# Side-chain edits in a minibinder against a Streptomyces N-acetyltransferase

The binder covered a surface of a RimJ/RimL-family protein N-acetyltransferase from Streptomyces that ran from the N-terminal segment, across an exposed helix, to a groove floored by strands. Two helices of the 92-residue binder lay against the first two regions, and the loop between them reached into the groove. All structures and binding outcomes here are computed predictions, with no measured affinities behind them.

Target sequence: MYPISRHSPRLHLRELTLEDTEGVFAIYGDARACEHMSFEPRTREDVDAIVARSITSATADPRQEYALAVATRDTGRLIGFGRLALDPHQPQAATFGFALNPGTWGNGYGTDTVRLLLACAFEDLGLHRVWGARSPHNHASARTMERAGLTEEGYIREHIQRAGQWRDSVTHSILDHEYQRNEPGTRE

Starting binder sequence: MLTEEEAEKKLEEKFKERIKRFEKFAKKAWKILKKNPKFIGLGDDYIPVKDPFEGLSDEEKDEKFKKNLEGAKKQIKEDYERKKKEIEEKFK

Folding the sequences together gives this model.
């Protein structure tokens, strides 16, 4: 599906553009923002390629990746991004992830972002299952996902390798029949 | 409050602008990727995303991109037509 556009009271979940590259770099180039991610901070060249690939992947038929900007409604400025990646073995399931600019943390934007991604997944894409993983030490992410209605479901031993070290993950999920369809995040 | 005709005209103007902007962004993004062909995704990849251009010649990559671009323009048109139908239902 293209284009994706959903609103909450404060945020707009929309397609990425090349004008978003600086905003993405402000997150992915920042060591604090990347602390709990599966990768080290990205270079500017890496971010250029990531944004270009995300725009290009949005043209695919079928589309398998939804890399989306999270912007404030009042300015249109990117403050974060979210991703739904369809499972090629179960196309009614997706993984999700999100990141916000560190300067915006502590304002409830994480919960708003996850709710917008769930609205996209269940209302736009008709998915059955959405799930994500976090570092066991990322307690803020755990609270955010819980507030958005996800259930902690599993622990994956030595799930991800970063900088030569194996890390465990905690998985969270939500099913289509658990999703409350009357939430904010209206289309357009 | 807009009339049906005014609402449809406004929607059509937004559609034409969206197609122009989309084509411009997509072609520029493709040039960037051809120059720097690293396959790096947005976010954590718990399920590997396959590079859809892997193993293709430069000519085959360009043809695949052109096909994808036309398919996405068709989806933008379908979104427009759906919204036009919603306007028509609203004024029924």
């Amino acid at each position: 599906m293209y284009p994706i556009s959903r609103h909450s009271p404060r945020l707009h979940l929309r397609e990425l553009t090349l004008e978003d590259t600086e905003g993405v770099f402000a997150i992915y180039g920042d060591a604090r923002a990347c602390e709990h991610m599966s990768f080290e901070p990205r270079t500017r060249e890496d971010v250029d390629a990531i944004v270009a690939r995300s725009i290009t992947s949005a043209t695919a038929d079928p589309r398998q990746e939804y890399a989306l900007a999270v912007a404030t409604r009042d300015t249109g400025r990117l403050i974060g991004f979210g991703r739904l990646a369809l499972d090629p073995h179960q196309p009614q399931a997706a993984t999700f992830g999100f990141a916000l600019n560190p300067g915006t943390w502590g304002n409830g934007y994480g919960t708003d972002t996850v709710r917008l991604l769930l609205a996209c997944a269940f209302e736009d894409l008709g998915l059955h299952r959405v799930w994500g993983a976090r570092s066991p030490h990322n307690h803020a992410s755990a609270r955010t996902m819980e507030r958005a209605g996800l259930t902690e479901e599993g622990y994956i031993r030595e799930h991800i390798q970063r900088a030569g070290q194996w890390r465990d993950s905690v998985t969270h999920s939500i099913l289509d029949h658990e999703y409350q369809r009357n939430e904010p995040g209206t289309r357009e | 409050m807009l009339t049906e005709e005014e609402a449809e005209k406004k929607l059509e103007e937004k559609f034409k602008e969206r197609i122009k902007r989309f084509e411009k962004f997509a072609k520029k993004a493709w040039k960037i990727l051809k120059k720097n062909p690293k396959f790096i995704g947005l976010g954590d990849d718990y399920i590997p995303v396959k590079d859809p251009f892997e193993g293709l010649s430069d000519e085959e990559k360009d043809e695949k991109f052109k096909k994808n671009l036309e398919g996405a323009k068709k989806q933008i048109k379908e979104d427009y037509e759906r919204k036009k139908k919603e306007i028509e239902e609203k004024f029924k």

Edits always refer to binder residues. Each design was compared with the baseline, the best sequence up to that point.

## P52Q

Binder P52, in the loop, had no persistent contact with the target. With P52Q made, the binder was predicted to bind better, and this design became the baseline. Q52 packed against target A60, although binder R18 lost target P3. Glutamine's greater reach probably extended the interface, and removing proline may also have relaxed the loop.

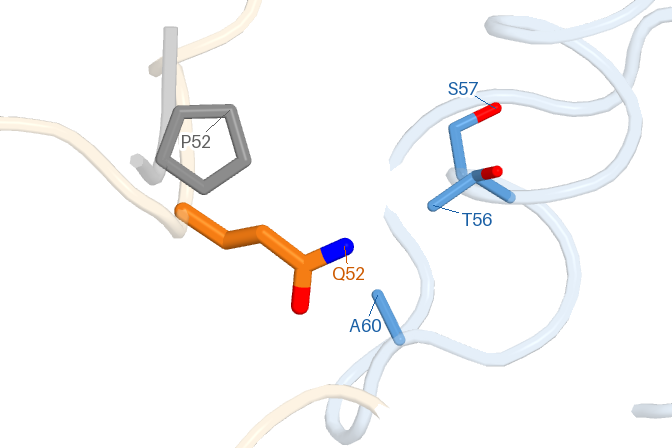
P52Q beside target T56, S57 and A60, with the old side chain gray, the new one orange and target residues blue. These views use one predicted model apiece and draw its polar contacts as dashes; the text goes by what most predictions agree on, which may be fewer bonds.

## R21K + N36F + Y46L

Binder R21, in the first helix, formed a salt bridge with target E19. In the loop, N36 touched target A49, while Y46 lay against target T95, W131, A133 and H159 and hydrogen-bonded to the A133 backbone. The prediction for these edits was far worse binding, so the baseline stayed.

K21 lost the salt bridge, and F36 still touched A49. L46 remained in the groove but gave up H159 and the hydrogen bond. Losing tyrosine's ring and hydroxyl is a plausible cause, though that edit was not isolated.

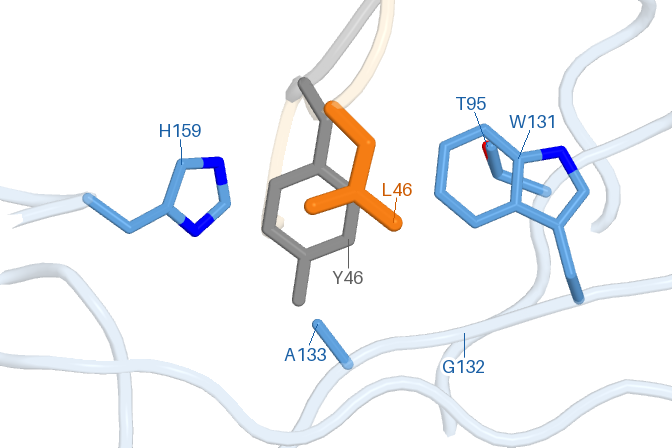
Y46L among target T95, W131, G132, A133 and H159.

## F25P + F39W + G41A

Binder F25, in the first helix, rested on target T17 and L18. In the loop, F39 lay against target R53, and G41 grazed target I50, R53 and E65. According to the model, the edits left binding about the same, and they were not kept.

P25 made only faint contact, W39 stayed on R53 and added a backbone hydrogen bond, and A41 remained peripheral. New contacts, including a salt bridge from binder K38 to target E45, may have offset the losses.

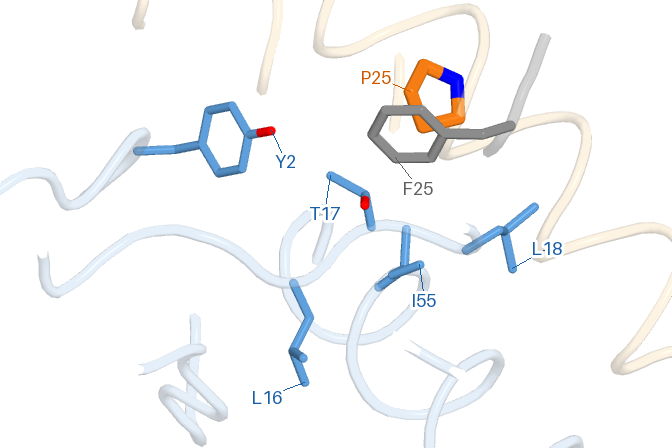
F25P near target Y2, L16, T17, L18 and I55.

## R21K + G41S + Q75E

Binder R21 paired with target E19, and G41 hardly met the target. Q75, in the second helix, packed against target Y2 and hydrogen-bonded to its backbone. The modelled result was essentially no change in binding, and the baseline stood.

K21 kept the salt bridge this time, S41 hydrogen-bonded to target R53, and E75 reproduced both interactions with Y2. Glutamate shares glutamine's length and can also accept a hydrogen bond, which probably explains its tolerance.

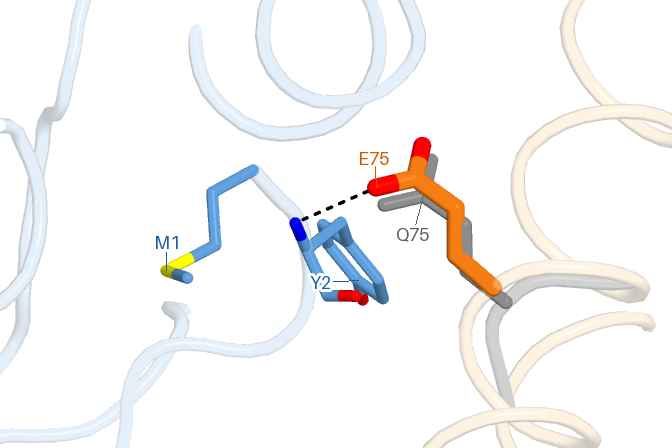
Q75E beside target M1 and Y2.

## K38R + Q52R + A72G

In the loop, binder K38 made a backbone hydrogen bond with target R53, and Q52 touched target A60. A72, in the second helix, sat against target T59. Relative to the baseline, the variant was predicted to bind far more weakly and was discarded.

R38 gained a salt bridge with target D46 and R52 a hydrogen bond with target Q64, but the A60 contact went and G72 scarcely reached T59. The new polar contacts apparently could not replace close packing, and glycine may also have destabilized the helix.

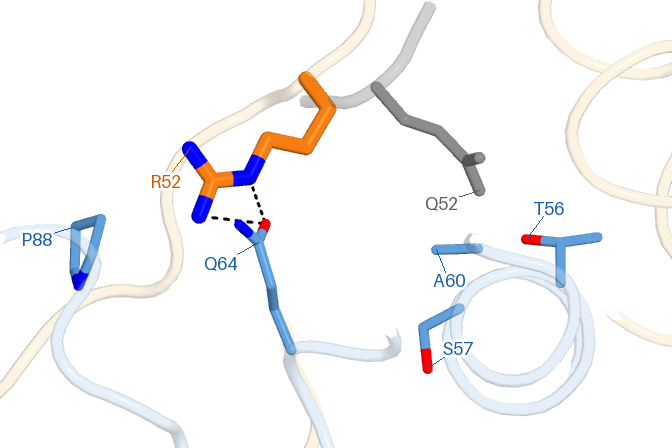
Q52R near target T56, S57, A60, Q64 and P88.

## Q75V

This edit replaced only binder Q75, which both packed against target Y2 and bonded to its backbone. The variant was expected to bind worse and was not adopted. V75 only brushed Y2, and extra packing elsewhere did not compensate. Valine is short and nonpolar, so the position appeared to need the reach and hydrogen bonding that glutamine and glutamate share.

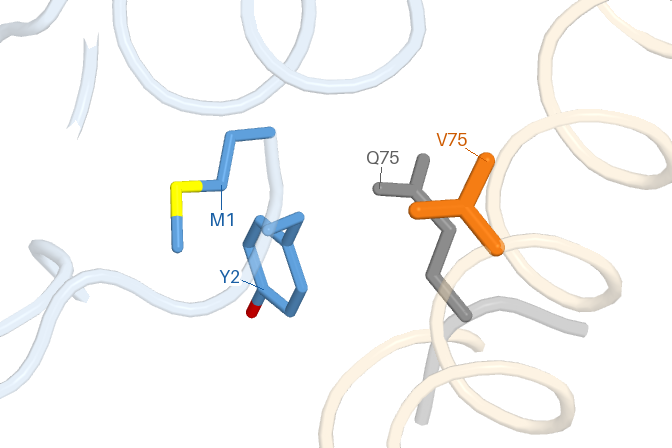
Q75V beside target M1 and Y2.

## F25P + L33P + Q52S

In the first helix, binder F25 covered target T17 and L18, and L33 covered target R53 and T56. Loop residue Q52 touched target A60. With these edits made, the binder was predicted to bind far worse, leaving the baseline unchanged.

The model could not place the binder with confidence, so no new contacts could be read. Proline lacks the amide hydrogen that a helix needs. Since F25P had been tolerated in another combination, a second proline may have overstrained the helix, though Q52S could have contributed.

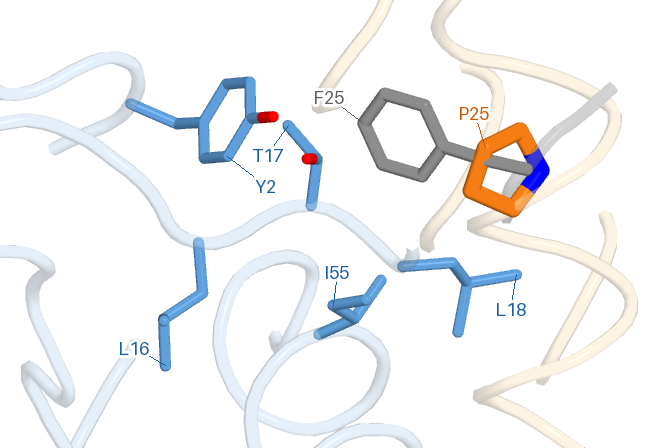
F25P near target Y2, L16, T17, L18 and I55, with the variant laid onto the earlier design's pose.

## A26S + L33V + L42I

In the first helix, binder A26 grazed target I55, and L33 lay on target R53 and T56. Loop residue L42 occupied a pocket of target Y28, I50, A67 and F81 and made a backbone hydrogen bond with target R83. The computed verdict was better binding, and all three edits entered the baseline.

S26 remained marginal, while V33 packed against target A52 and R53. I42 exchanged Y28 for target L16 and V24 and added a backbone hydrogen bond with target S54. The branched side chains may have seated helix and loop more closely, but no single edit could be credited.

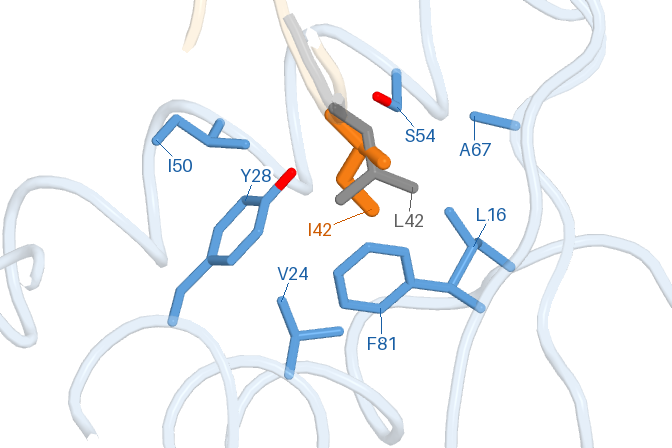
L42I among target L16, V24, Y28, I50, S54, A67 and F81.

## F22V + F25W + G41T

In the first helix, binder F22 touched target Y2 and T59, and F25 lay across target T17, L18 and E19. G41 skimmed target I50, R53 and S54. According to the model, the edits increased binding, and this design became the baseline.

V22 retained only Y2, W25 covered the same patch as its predecessor, and T41 packed against R53. Binder K38 gained a salt bridge with target D46, while R21 lost its own. A broader ring and firmer loop packing could both have helped, but their effects were not separated.

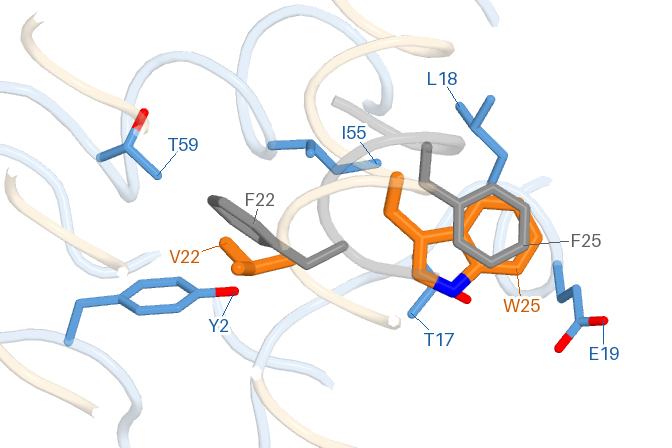
F25W and F22V with target Y2, T17, L18, E19, I55 and T59.

## T41Q + D44E + I76F

Binder T41 packed against target R53, and loop residue D44 hydrogen-bonded to target S38 and R83. I76, in the second helix, touched target Y2. The modelled result was a worse binder, which was set aside.

E44 preserved the hydrogen bonds and F76 added target P3, but Q41 touched its neighbours only lightly. Binder Q52 also lost target A60. The larger side chains may have displaced nearby packing.

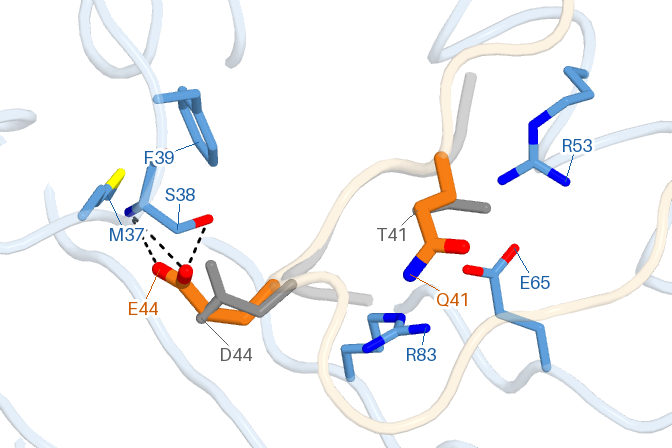
D44E and T41Q with target M37, S38, F39, R53, E65 and R83.

## P48Y + A72S + Q75F

Binder P48, in the loop, made a backbone hydrogen bond with target Q64. A72 touched target Y2 and T59, and Q75 packed against target M1 and Y2 while bonding to the Y2 backbone. Against the baseline, the variant was predicted to bind more weakly and was dropped.

Y48 kept the backbone bond, S72 lost Y2, and F75 packed without hydrogen bonding. Together with Q75V, this suggested that bulk could not replace a polar tip at position 75, although the other edits may have contributed.

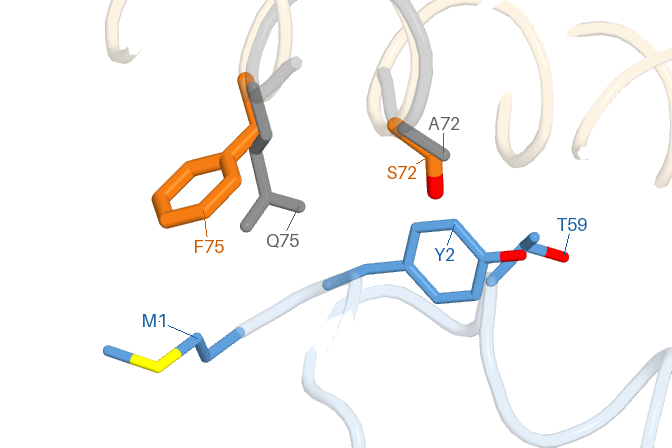
Q75F and A72S with target M1, Y2 and T59.

## I47S

Binder I47, in the loop, packed against target D87, T95 and W131. The variant was expected to bind about equally well, so isoleucine stayed. S47 gave up D87 and W131 but hydrogen-bonded to target R83 and T95. Polar contacts apparently balanced the lost packing in this chemically mixed part of the groove.

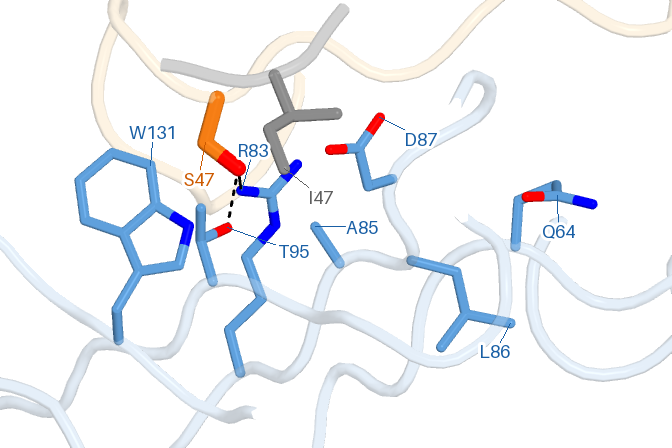
I47S among target Q64, R83, A85, L86, D87, T95 and W131.

## F39R + I42L + N68E

Binder F39 lay on target R53, and I42 packed against target Y28, I50, F81 and R83. N68, in the second helix, touched target T59 and A60. With these edits made, the binder was predicted to bind about as well, and the baseline was retained.

R39 brought a like charge near R53, L42 still filled the pocket, and E68 exchanged T59 for a hydrogen bond to the target D61 backbone. Gains may have masked some repulsion, and the pocket seemed to accept either aliphatic isomer.

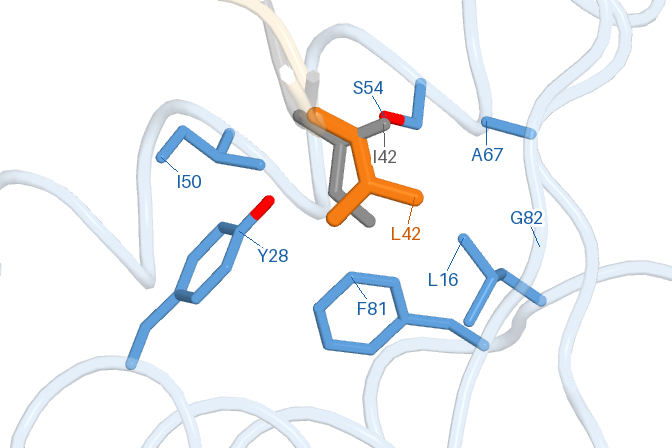
I42L among target L16, Y28, I50, S54, A67, F81 and G82.

## I40T + G43D + F53Y

In the loop, binder I40 packed against target R42, D46, A49 and I50. Binder G43 grazed target Y28 and R83, and binder F53 grazed target T56. The prediction was no appreciable difference in binding, and the edits were not kept.

T40 retained only I50, D43 packed against R83, and Y53 had no lasting contact. An acidic group near that arginine may have compensated for the reduced packing.

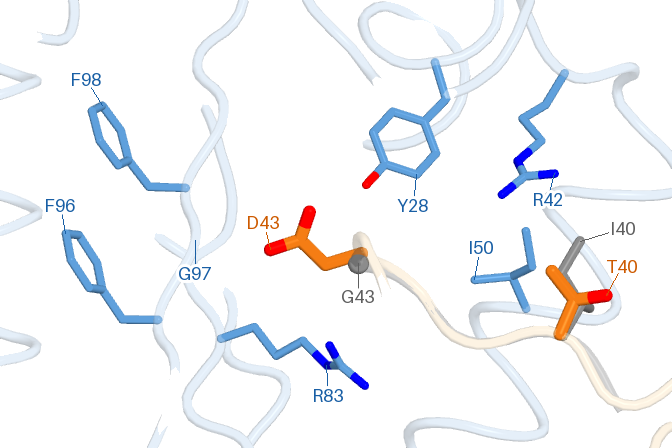
I40T and G43D with target Y28, R42, I50, R83, F96, G97 and F98.

## A29I + V33I + Q75A

In the first helix, binder A29 sat against target A52 and I55, and V33 against target A52 and R53. Q75 held its hydrogen bond to target Y2. According to the model, the edits greatly decreased binding, so the baseline stood.

I29 additionally reached target L18, and I33 reached target T56, but binder V22 and I32 lost contacts and A75 lost the hydrogen bond. Extra bulk may have wedged the helices apart, compounding the loss at position 75.

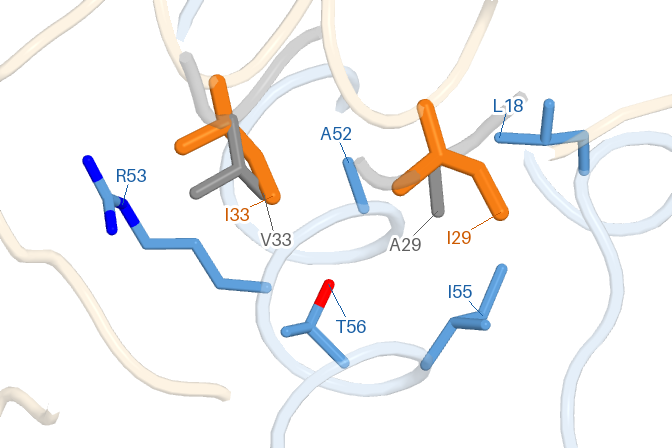
A29I and V33I with target L18, A52, R53, I55 and T56.

## R18M

Binder R18, in the first helix, packed against target P3. The modelled result was no real change in binding, and arginine was retained. M18 made the same contact, suggesting that it depended on a long aliphatic chain more than on charge.

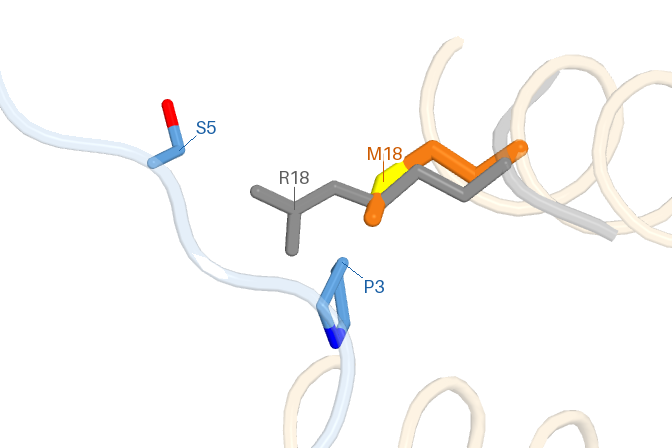
R18M beside target P3 and S5.

## R18M + A29M + V33T

Binder R18 touched target P3, while A29 and V33 faced the target helix around A52. Compared with the baseline, the variant was predicted to bind far more weakly and was not adopted.

M18 and T33 made only slight contact. M29 reached target L18, and binder I32 lost that residue, as it had with I29. Because R18M alone was neutral, crowding at position 29 or the polar threonine at 33 was the likelier cause.

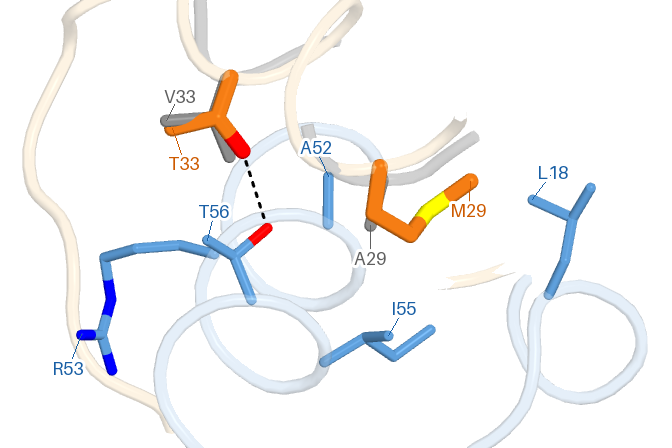
A29M and V33T with target L18, A52, R53, I55 and T56.

## What the predictions favor

The best design carried F22V + F25W + A26S + L33V + G41T + L42I + P52Q. It was predicted to bind far better than the starting sequence, with a confidently modelled interface.

Final binder sequence: MLTEEEAEKKLEEKFKERIKRVEKWSKKAWKIVKKNPKFITIGDDYIPVKDQFEGLSDEEKDEKFKKNLEGAKKQIKEDYERKKKEIEEKFK

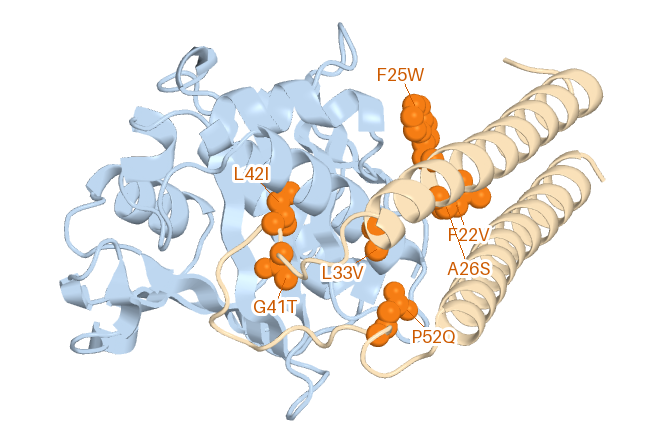
The final complex, with the target pale blue, the binder pale orange and side chains that differ from the start as orange spheres.

Along the binder's first helix, the predictions favored an aromatic residue at 25 over target T17 to E19, alanine at 29 and a compact hydrophobic residue at 33 against target A52. In the loop, they favored threonine at 41 against target R53, isoleucine or leucine at 42 in the pocket by target I50 and F81, tyrosine at 46 beside target W131, and glutamine at 52 against target A60. In the second helix, they favored alanine at 72 and glutamine or glutamate at 75, bonded to the target Y2 backbone. Binder positions 18 and 47 tolerated changes in chemistry.

The predictions argued against a nonpolar residue at 75, bulk at 29, leucine at 46, glycine or serine at 72, and multiple prolines in the first helix. Only the preferences at 52 and 75 were supported by single edits; the rest were inferred from combinations.